Designing a nanobody against YlxQ

The target is the putative ribosomal protein YlxQ from Bacillota.

Target sequence: MTPNKILSLLGMAQKAGKISGGAFQVEQSVKSKKARLVIISEDMSERSAKQYKDMCSYHKVPLVKYGDMESLGHAIGKEYRAAVAVNDAGFAESLLKLINASDNGGSRING

Starting nanobody, numbered sequentially along the chain: QVQLVESGGGLVQPGRSLRLSCAASGYTLKYYYVAWYRQAPGKQRELVASIDQFGTTEYADSVKGRFTISRDNGKNTVYLQMNSLKPEDTAVYYCNVYLPDYWGQGTQVTVSS

The two are predicted to dock like this:
């Protein structure tokens, strides 16, 4: 089994206090200019995903779809999370590099 | 280490074209809001064009129809195609990645007879 580097890095960012998890906390992080990256789950409804896309586009925050509610939740020590904000530029760029490398090799769904 | 490097500026006659490039190291540009700004001597820096991660673009009114911003994710580069250049376009052009708010050193564009 290949370790999931993206989820492991997300867990490290959580341990460092750099994650906001859940819809309200992500919205607050984006609007207060703390968020450097928003990750939403692939199993999020189209309506909810559009709301995040519109919010992140307006505030010019990178947005990616990755994982599912269970995997995102578990990565940060919770059961389910549809959305997380990464509040640190270093963690955000490292996650984006890993996600981009995975995307070039195929589907964006990793798990 | 993050670097933005602009290139493609120069001296051209009115009506000619230039293509500016912004190449990045340390960023995966396809996920970021990227903009071109320009600053003429004695004037405030102004937004020229921007492109978000979804391909949505905006342009200053003064350049609409003449300038086109685009992104090549394979080369990790953002371009500004500048057609029908006018003397009023003379400025230093800067590339900006909004988060974090990072700037290149700029490239000079001079439009003169």
């Amino acid at each position: 089994m290949t370790p999931n580097k993206i989820l492991s890095l997300l867990g490290m960012a959580q341990k460092a206090g750099k994650i906001s998890g859940g819809a309200f906390q992500v919205e607050q992080s984006v609007k207060s200019k703390k968020a450097r990256l928003v990750i939403i789950s692939e199993d999020m409804s189209e309506r909810s995903a559009k709301q995040y896309k519109d919010m992140c586009s307006y505030h010019k925050v990178p947005l990616v779809k990755y994982g599912d509610m269970e995997s995102l939740g578990h990565a940060i020590g919770k059961e389910y999370r549809a959305a997380v904000a990464v509040n640190d530029a270093g963690f955000a760029e490292s996650l984006l590099k890993l996600i981009n490398a995975s995307d070039n090799g195929g589907s964006r769904i990793n798990g | 280490q993050v670097q933005l490097v602009e290139s493609g500026g120069g001296l051209v006659q009115p009506g000619r074209s230039l293509r500016l490039s912004c190449a990045a190291s340390g960023y995966t540009l396809k996920y970021y809001y990227v903009a071109w700004y320009r600053q003429a001597p004695g004037k405030q820096r102004e937004l020229v064009a921007s492109i978000d991660q979804f391909g949505t673009t905006e342009y200053a009114d003064s350049v609409k129809g003449r300038f086109t911003i685009s992104r090549d994710n394979g080369k990790n580069t953002v371009y500004l195609q500048m057609n029908s250049l006018k003397p009023e376009d003379t400025a230093v052009y800067y590339c900006n990645v909004y988060l974090p708010d990072y700037w290149g050193q700029g490239t000079q564009v001079t439009v003169s007879s």

All structures and effects described here are a model's predictions, plausible but not checked by experiment.

1. Q: What does the CDR1 mutation Y27N do to the starting nanobody? A: It is predicted to improve binding, and the result becomes the baseline. The tyrosine only grazes target E93, whereas asparagine hydrogen-bonds to that residue's backbone and rests against target K97. A short polar side chain may fit this helix more closely. Nearby hydrogen bonds rearrange: binder Y31 gains one to target D103, for example, while binder Y32 loses one to E93.

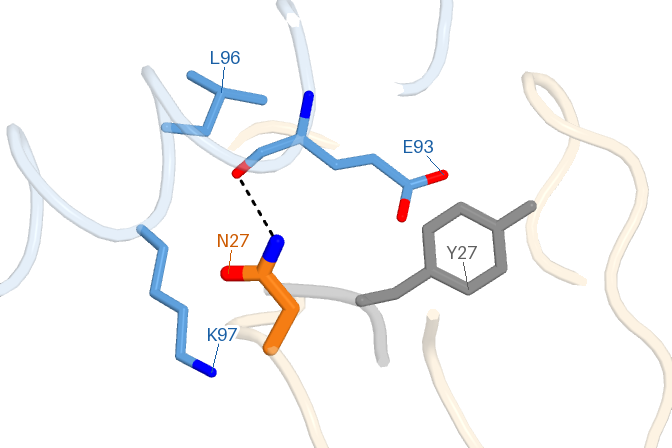
Y27N is shown with the old side chain in gray, the new one in orange and target E93, L96 and K97 in blue. Only one of the repeated predictions is pictured each time, with dashes for its possible hydrogen bonds; some don't hold up in repeat predictions, and the text doesn't count them.

2. Q: How do F54W in CDR2 and P100Y in CDR3 fare? A: Together they are predicted to be helpful, and both join the baseline. Tryptophan keeps the phenylalanine's contacts with target K53, S57 and L63. Proline hardly reaches target E93, but tyrosine lies against target R36, P62, A89, A92 and E93 and hydrogen-bonds to the R36 backbone. That broader footprint is a plausible explanation, although neither mutation is tested alone.

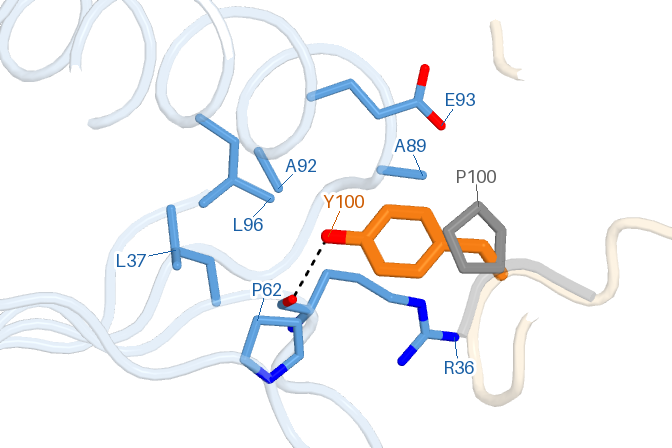
P100Y is shown with target R36, P62, A89, A92 and E93.

3. Q: What follows from Y32L in CDR1? A: It is predicted to be harmless but no better, so the baseline stands. Leucine keeps the contact with target P62 and gives up target L96. Meanwhile binder Y100 shifts from P62 to L96 and binder L99 picks up P62, so neighbors seem to keep this hydrophobic patch covered.

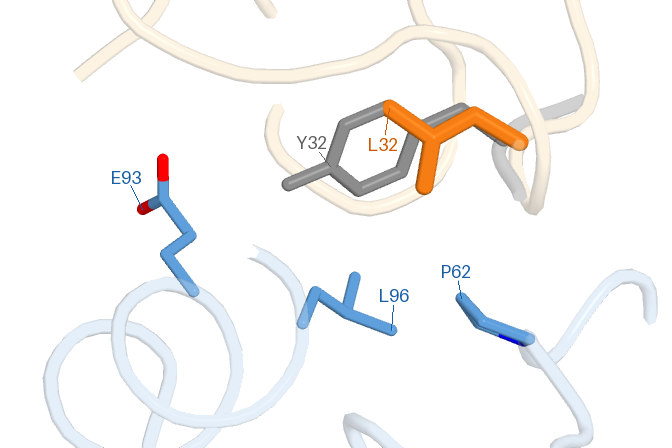
Y32L is shown with target P62, E93 and L96.

4. Q: What about Y31A in CDR1 with D52N in CDR2? A: The pair is predicted to impair binding severely and is dropped. Binder Y31 nestles against target V64, L96 and N100 and hydrogen-bonds to D103, while alanine only skims the area. Binder N52 makes a hydrogen bond to target S57. Losing the large ring is the likelier cause, though this step cannot separate the two.

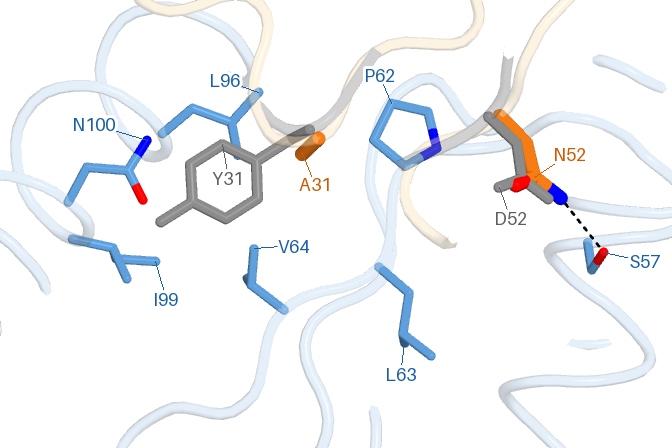
Y31A and D52N are shown with target S57, V64, L96 and N100.

5. Q: How does the baseline respond to Y33F in CDR1 plus Y100D? A: This step is predicted to be very harmful and is not kept. Phenylalanine still lies against target K60, but aspartate holds none of the contacts of binder Y100. A short acid probably suits neither the nonpolar surface there nor the negative charge of target E93.

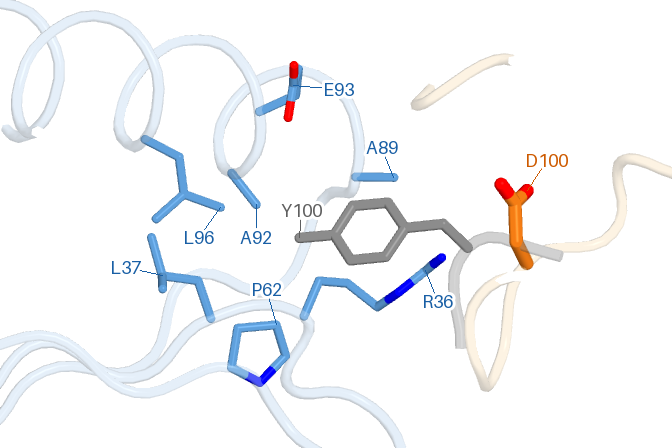
Y100D is shown with target R36, P62, A89, A92 and E93.

6. Q: What is the effect of K30L in CDR1 with Y102K in CDR3? A: They are predicted to impair binding, so neither is retained. Binder position 30 trades a hydrogen bond with target N100 for contact with target R108. Binder Y102 leans on target E93 and hydrogen-bonds to it, whereas lysine scarcely reaches it despite their opposite charges. Either loss could matter.

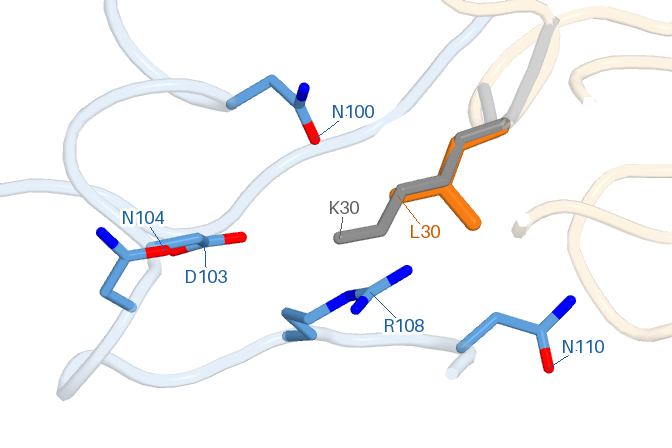
K30L is shown with target N100, D103 and R108.

7. Q: What happens when Y32L is paired with L99M in CDR3? A: The combination is predicted to improve binding and becomes the baseline. Methionine keeps the contacts with target R36 and V61 and adds P62, perhaps because its longer, flexible chain follows this loop well. Binder L32 again holds P62 while binder Y100 moves to target L96. Since Y32L alone is neutral, the gain seems to need L99M, by itself or in partnership.

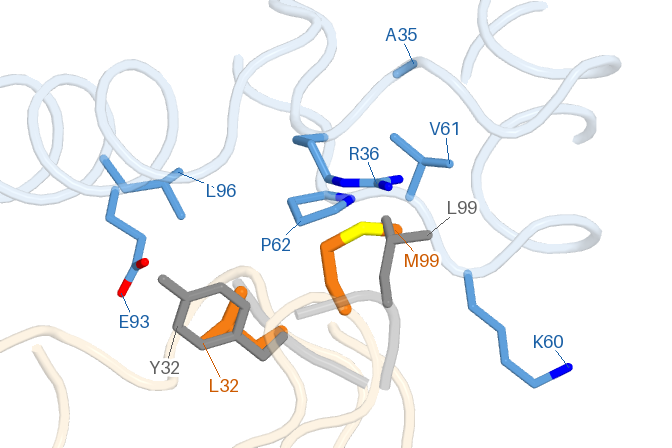
L99M and Y32L are shown with target R36, V61, P62 and L96.

8. Q: What does Y98F in CDR3 do? A: It is predicted to leave binding about the same and is not adopted. Either ring rests against target K60, which suggests that the hydroxyl contributes little.

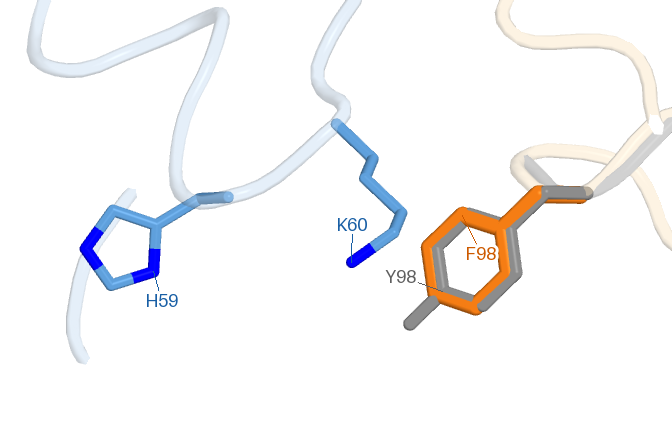
Y98F is shown with target H59 and K60.

9. Q: How does Y31F fare alongside Q53L in CDR2? A: They are predicted to be very harmful, and the baseline stays. The variant has no reliable placement on the target, so its contacts cannot explain why. In the baseline, binder Y31 hydrogen-bonds to target D103 and binder Q53 to the backbone of target L63. Neither new side chain can form such bonds.

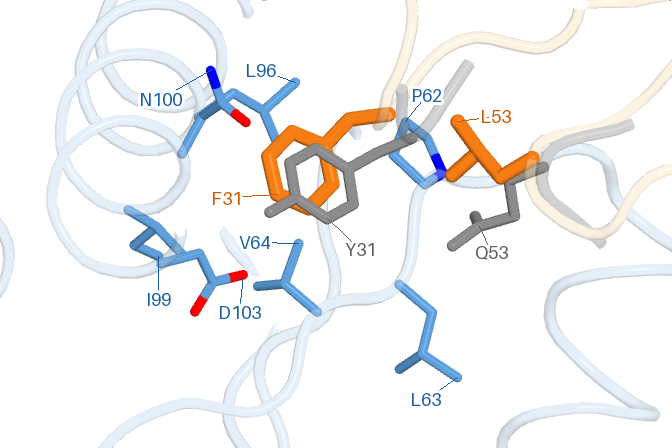
Y31F and Q53L are overlaid on the baseline's pose beside target L63, V64, L96 and D103.

10. Q: What comes of Y31W with W54S? A: This pair is predicted to impair binding greatly and is discarded. No dependable bound arrangement emerges. Serine is probably too small to cover target K53, S57 and L63 as binder W54 does, but this step alone cannot rule out trouble from the larger ring at binder position 31.

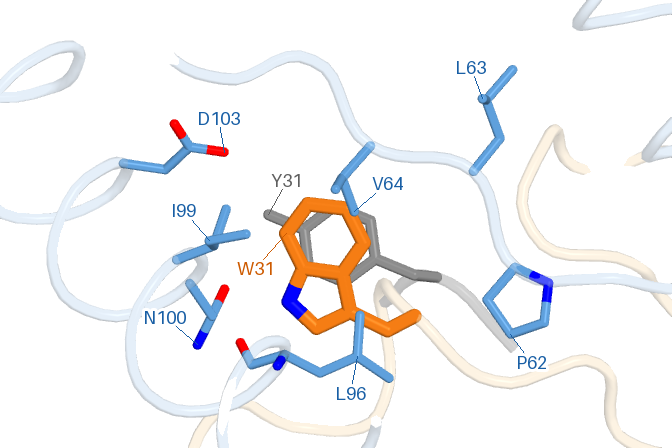
Y31W is overlaid on the baseline's pose beside target V64, L96, N100 and D103.

11. Q: What about Y31I with Q53M? A: These mutations are predicted to be strongly harmful and are left out. The model cannot place the nanobody with confidence, so there are no new contacts to compare. As in step 9, both hydrogen-bonding side chains become nonpolar, suggesting that hydrophobicity is not enough in at least one of these positions.

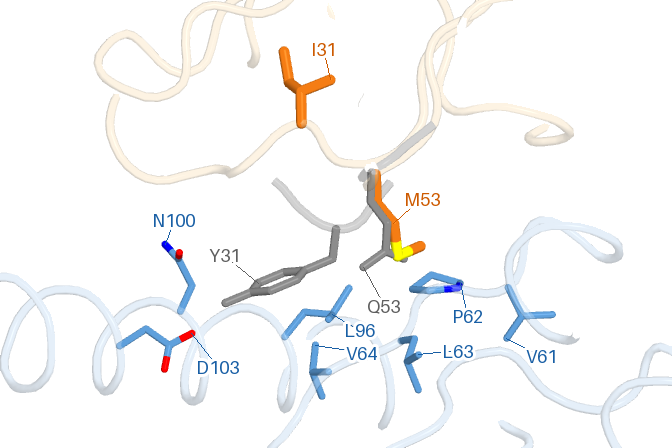
Q53M and Y31I are overlaid on the baseline's pose beside target L63, V64, L96 and D103.

12. Q: How do Q53F and Y100P affect the design? A: They are predicted to impair binding sharply, and neither is kept. The binding mode is uncertain, so any explanation is tentative. Phenylalanine cannot supply glutamine's hydrogen bond to target L63, and restoring proline removes the ring that spans from target R36 to the helix around E93.

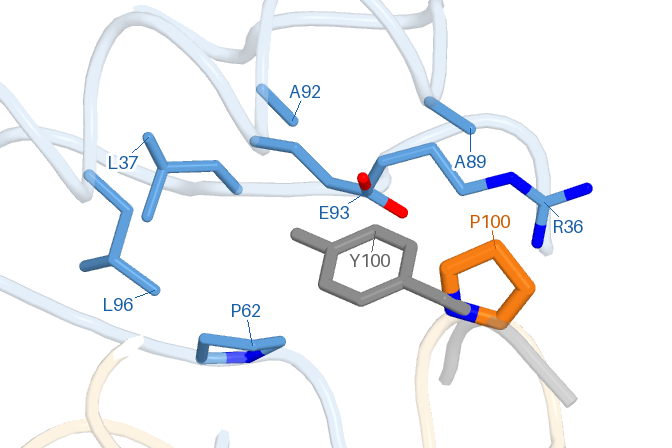
Y100P is shown with target R36, A89, A92, E93 and L96.

13. Q: What results from N27D with Y100R? A: The step is predicted to be very harmful, leaving the baseline unchanged. Aspartate still touches target K97 but loses the backbone hydrogen bond and puts a negative charge near target E93. Arginine only brushes E93 and loses the tyrosine's other contacts. Charge repulsion and lost packing may both contribute.

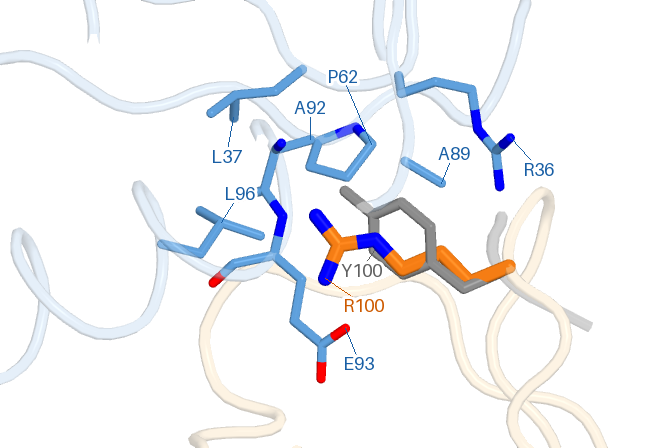
Y100R is shown with target R36, A89, A92, E93 and L96.

14. Q: What do Y98W and Y100I do together? A: They are predicted to impair binding substantially and are set aside. Tryptophan keeps the contact with target K60. Isoleucine reaches target A89 and E93 but loses R36, A92 and L96. Binder M99 picks up L96 and a hydrogen bond to R36, apparently too little to make up for the missing tyrosine.

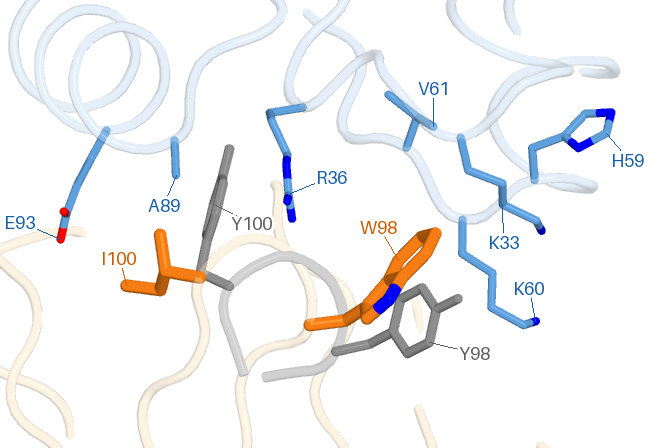
Y100I and Y98W are shown with target R36, K60, A89 and E93.

15. Q: How does T28L in CDR1 fare with W54F? A: The pair is predicted to be harmful and is not carried forward. Leucine adds target L96 and K97 to threonine's contact with target N100, but neighboring binder N27 loses its hold on E93 and K97. Phenylalanine touches the same residues as tryptophan. The cost may come from disturbing CDR1, from the smaller ring, or from both.

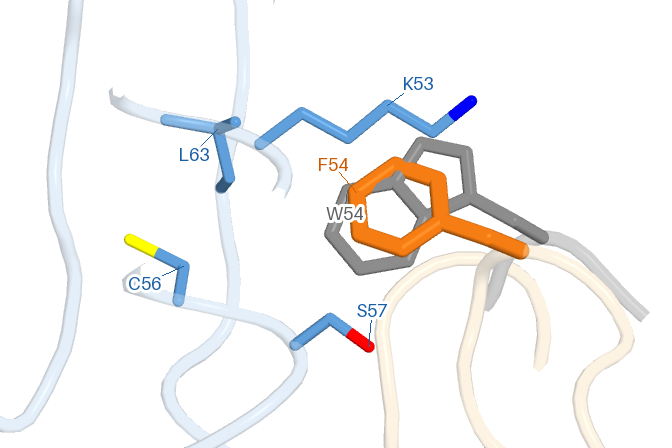
W54F is shown with target K53, C56, S57 and L63.

16. Q: What happens with Y31W and Y98S? A: They are predicted to be harmless, with no clear gain, so the baseline remains. Tryptophan covers target V64, L96 and N100 and adds I99, though the hydrogen bond to D103 goes. Serine lets go of target K60. Unless opposing effects cancel, binder position 31 accepts tryptophan and Y98 is dispensable, making W54S the likelier problem in step 10.

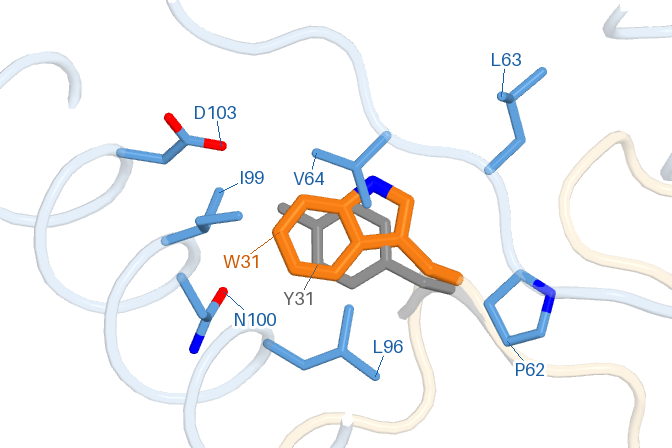
Y31W is shown with target V64, L96, I99 and N100.

17. Q: What is the effect of Y31S with Y100W? A: This combination is predicted to impair binding severely and is dropped. Serine touches target L96 and hydrogen-bonds to target N100, but loses V64 and D103. Tryptophan keeps much of the footprint of binder Y100, yet lacks target A89 and the hydrogen bond to the R36 backbone. Either mutation could be responsible.

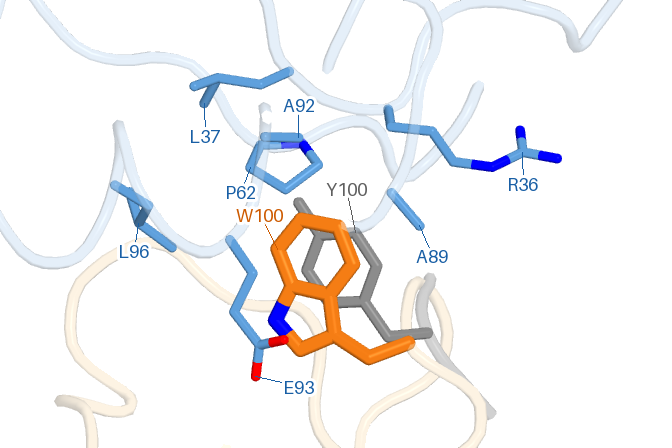
Y100W is shown with target R36, A89, A92, E93 and L96.

18. Q: What does Y33F do alone? A: It is predicted to be harmless, and with nothing gained the baseline keeps tyrosine. The ring meets target K60 with or without its hydroxyl. This points to Y100D as the damaging mutation in step 5.

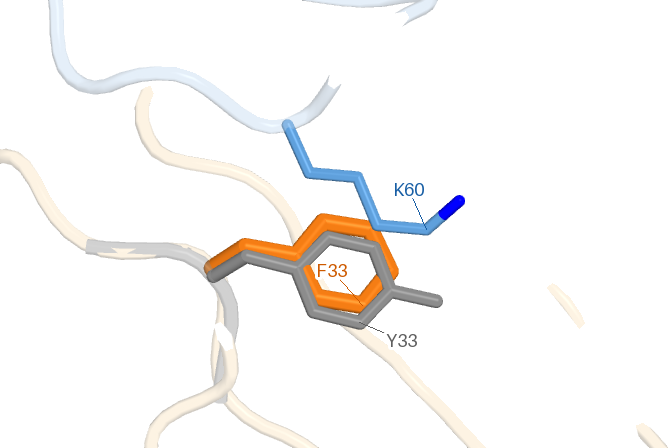
Y33F is shown with target K60.

The best design is the baseline from step 7, carrying Y27N, Y32L, F54W, L99M and P100Y. It is predicted to bind far better than the starting nanobody, and its interface is modelled with confidence.

Final sequence: QVQLVESGGGLVQPGRSLRLSCAASGNTLKYLYVAWYRQAPGKQRELVASIDQWGTTEYADSVKGRFTISRDNGKNTVYLQMNSLKPEDTAVYYCNVYMYDYWGQGTQVTVSS

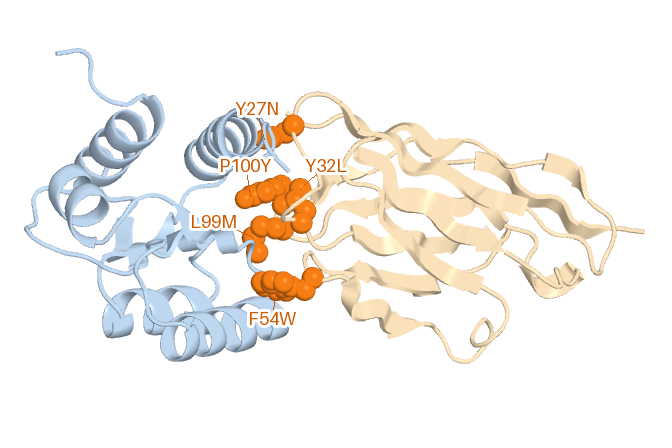
The final complex is shown with the target in pale blue, the binder in pale orange and the side chains that differ from the start as orange spheres.

The predictions favor a binder with large aromatic side chains at positions 31, 54 and 100. Binder Y100 links the backbone of target R36 to the helix bearing A89, A92, E93 and L96. Tyrosine, or apparently tryptophan, at binder position 31 covers target V64, L96 and N100, while binder W54 covers target K53, S57 and L63. These preferences are inferred from paired mutations.

Around those rings, the predictions favor neutral hydrogen-bonding side chains that reach the target's backbone, with binder N27 at target E93 and binder Q53 at target L63. They also favor nonpolar cover for the target's V61 and P62 loop from binder M99, accompanied by L32. The hydroxyls of binder Y33 and Y98 appear optional.

The changes to avoid, on this computed evidence, are shrinking binder positions 31 or 54, replacing Y100, making position 53 nonpolar and placing an acid beside target E93. Leucine at binder position 28 or 30 and lysine at 102 also warrant caution, since each appears only in a pair predicted to impair binding.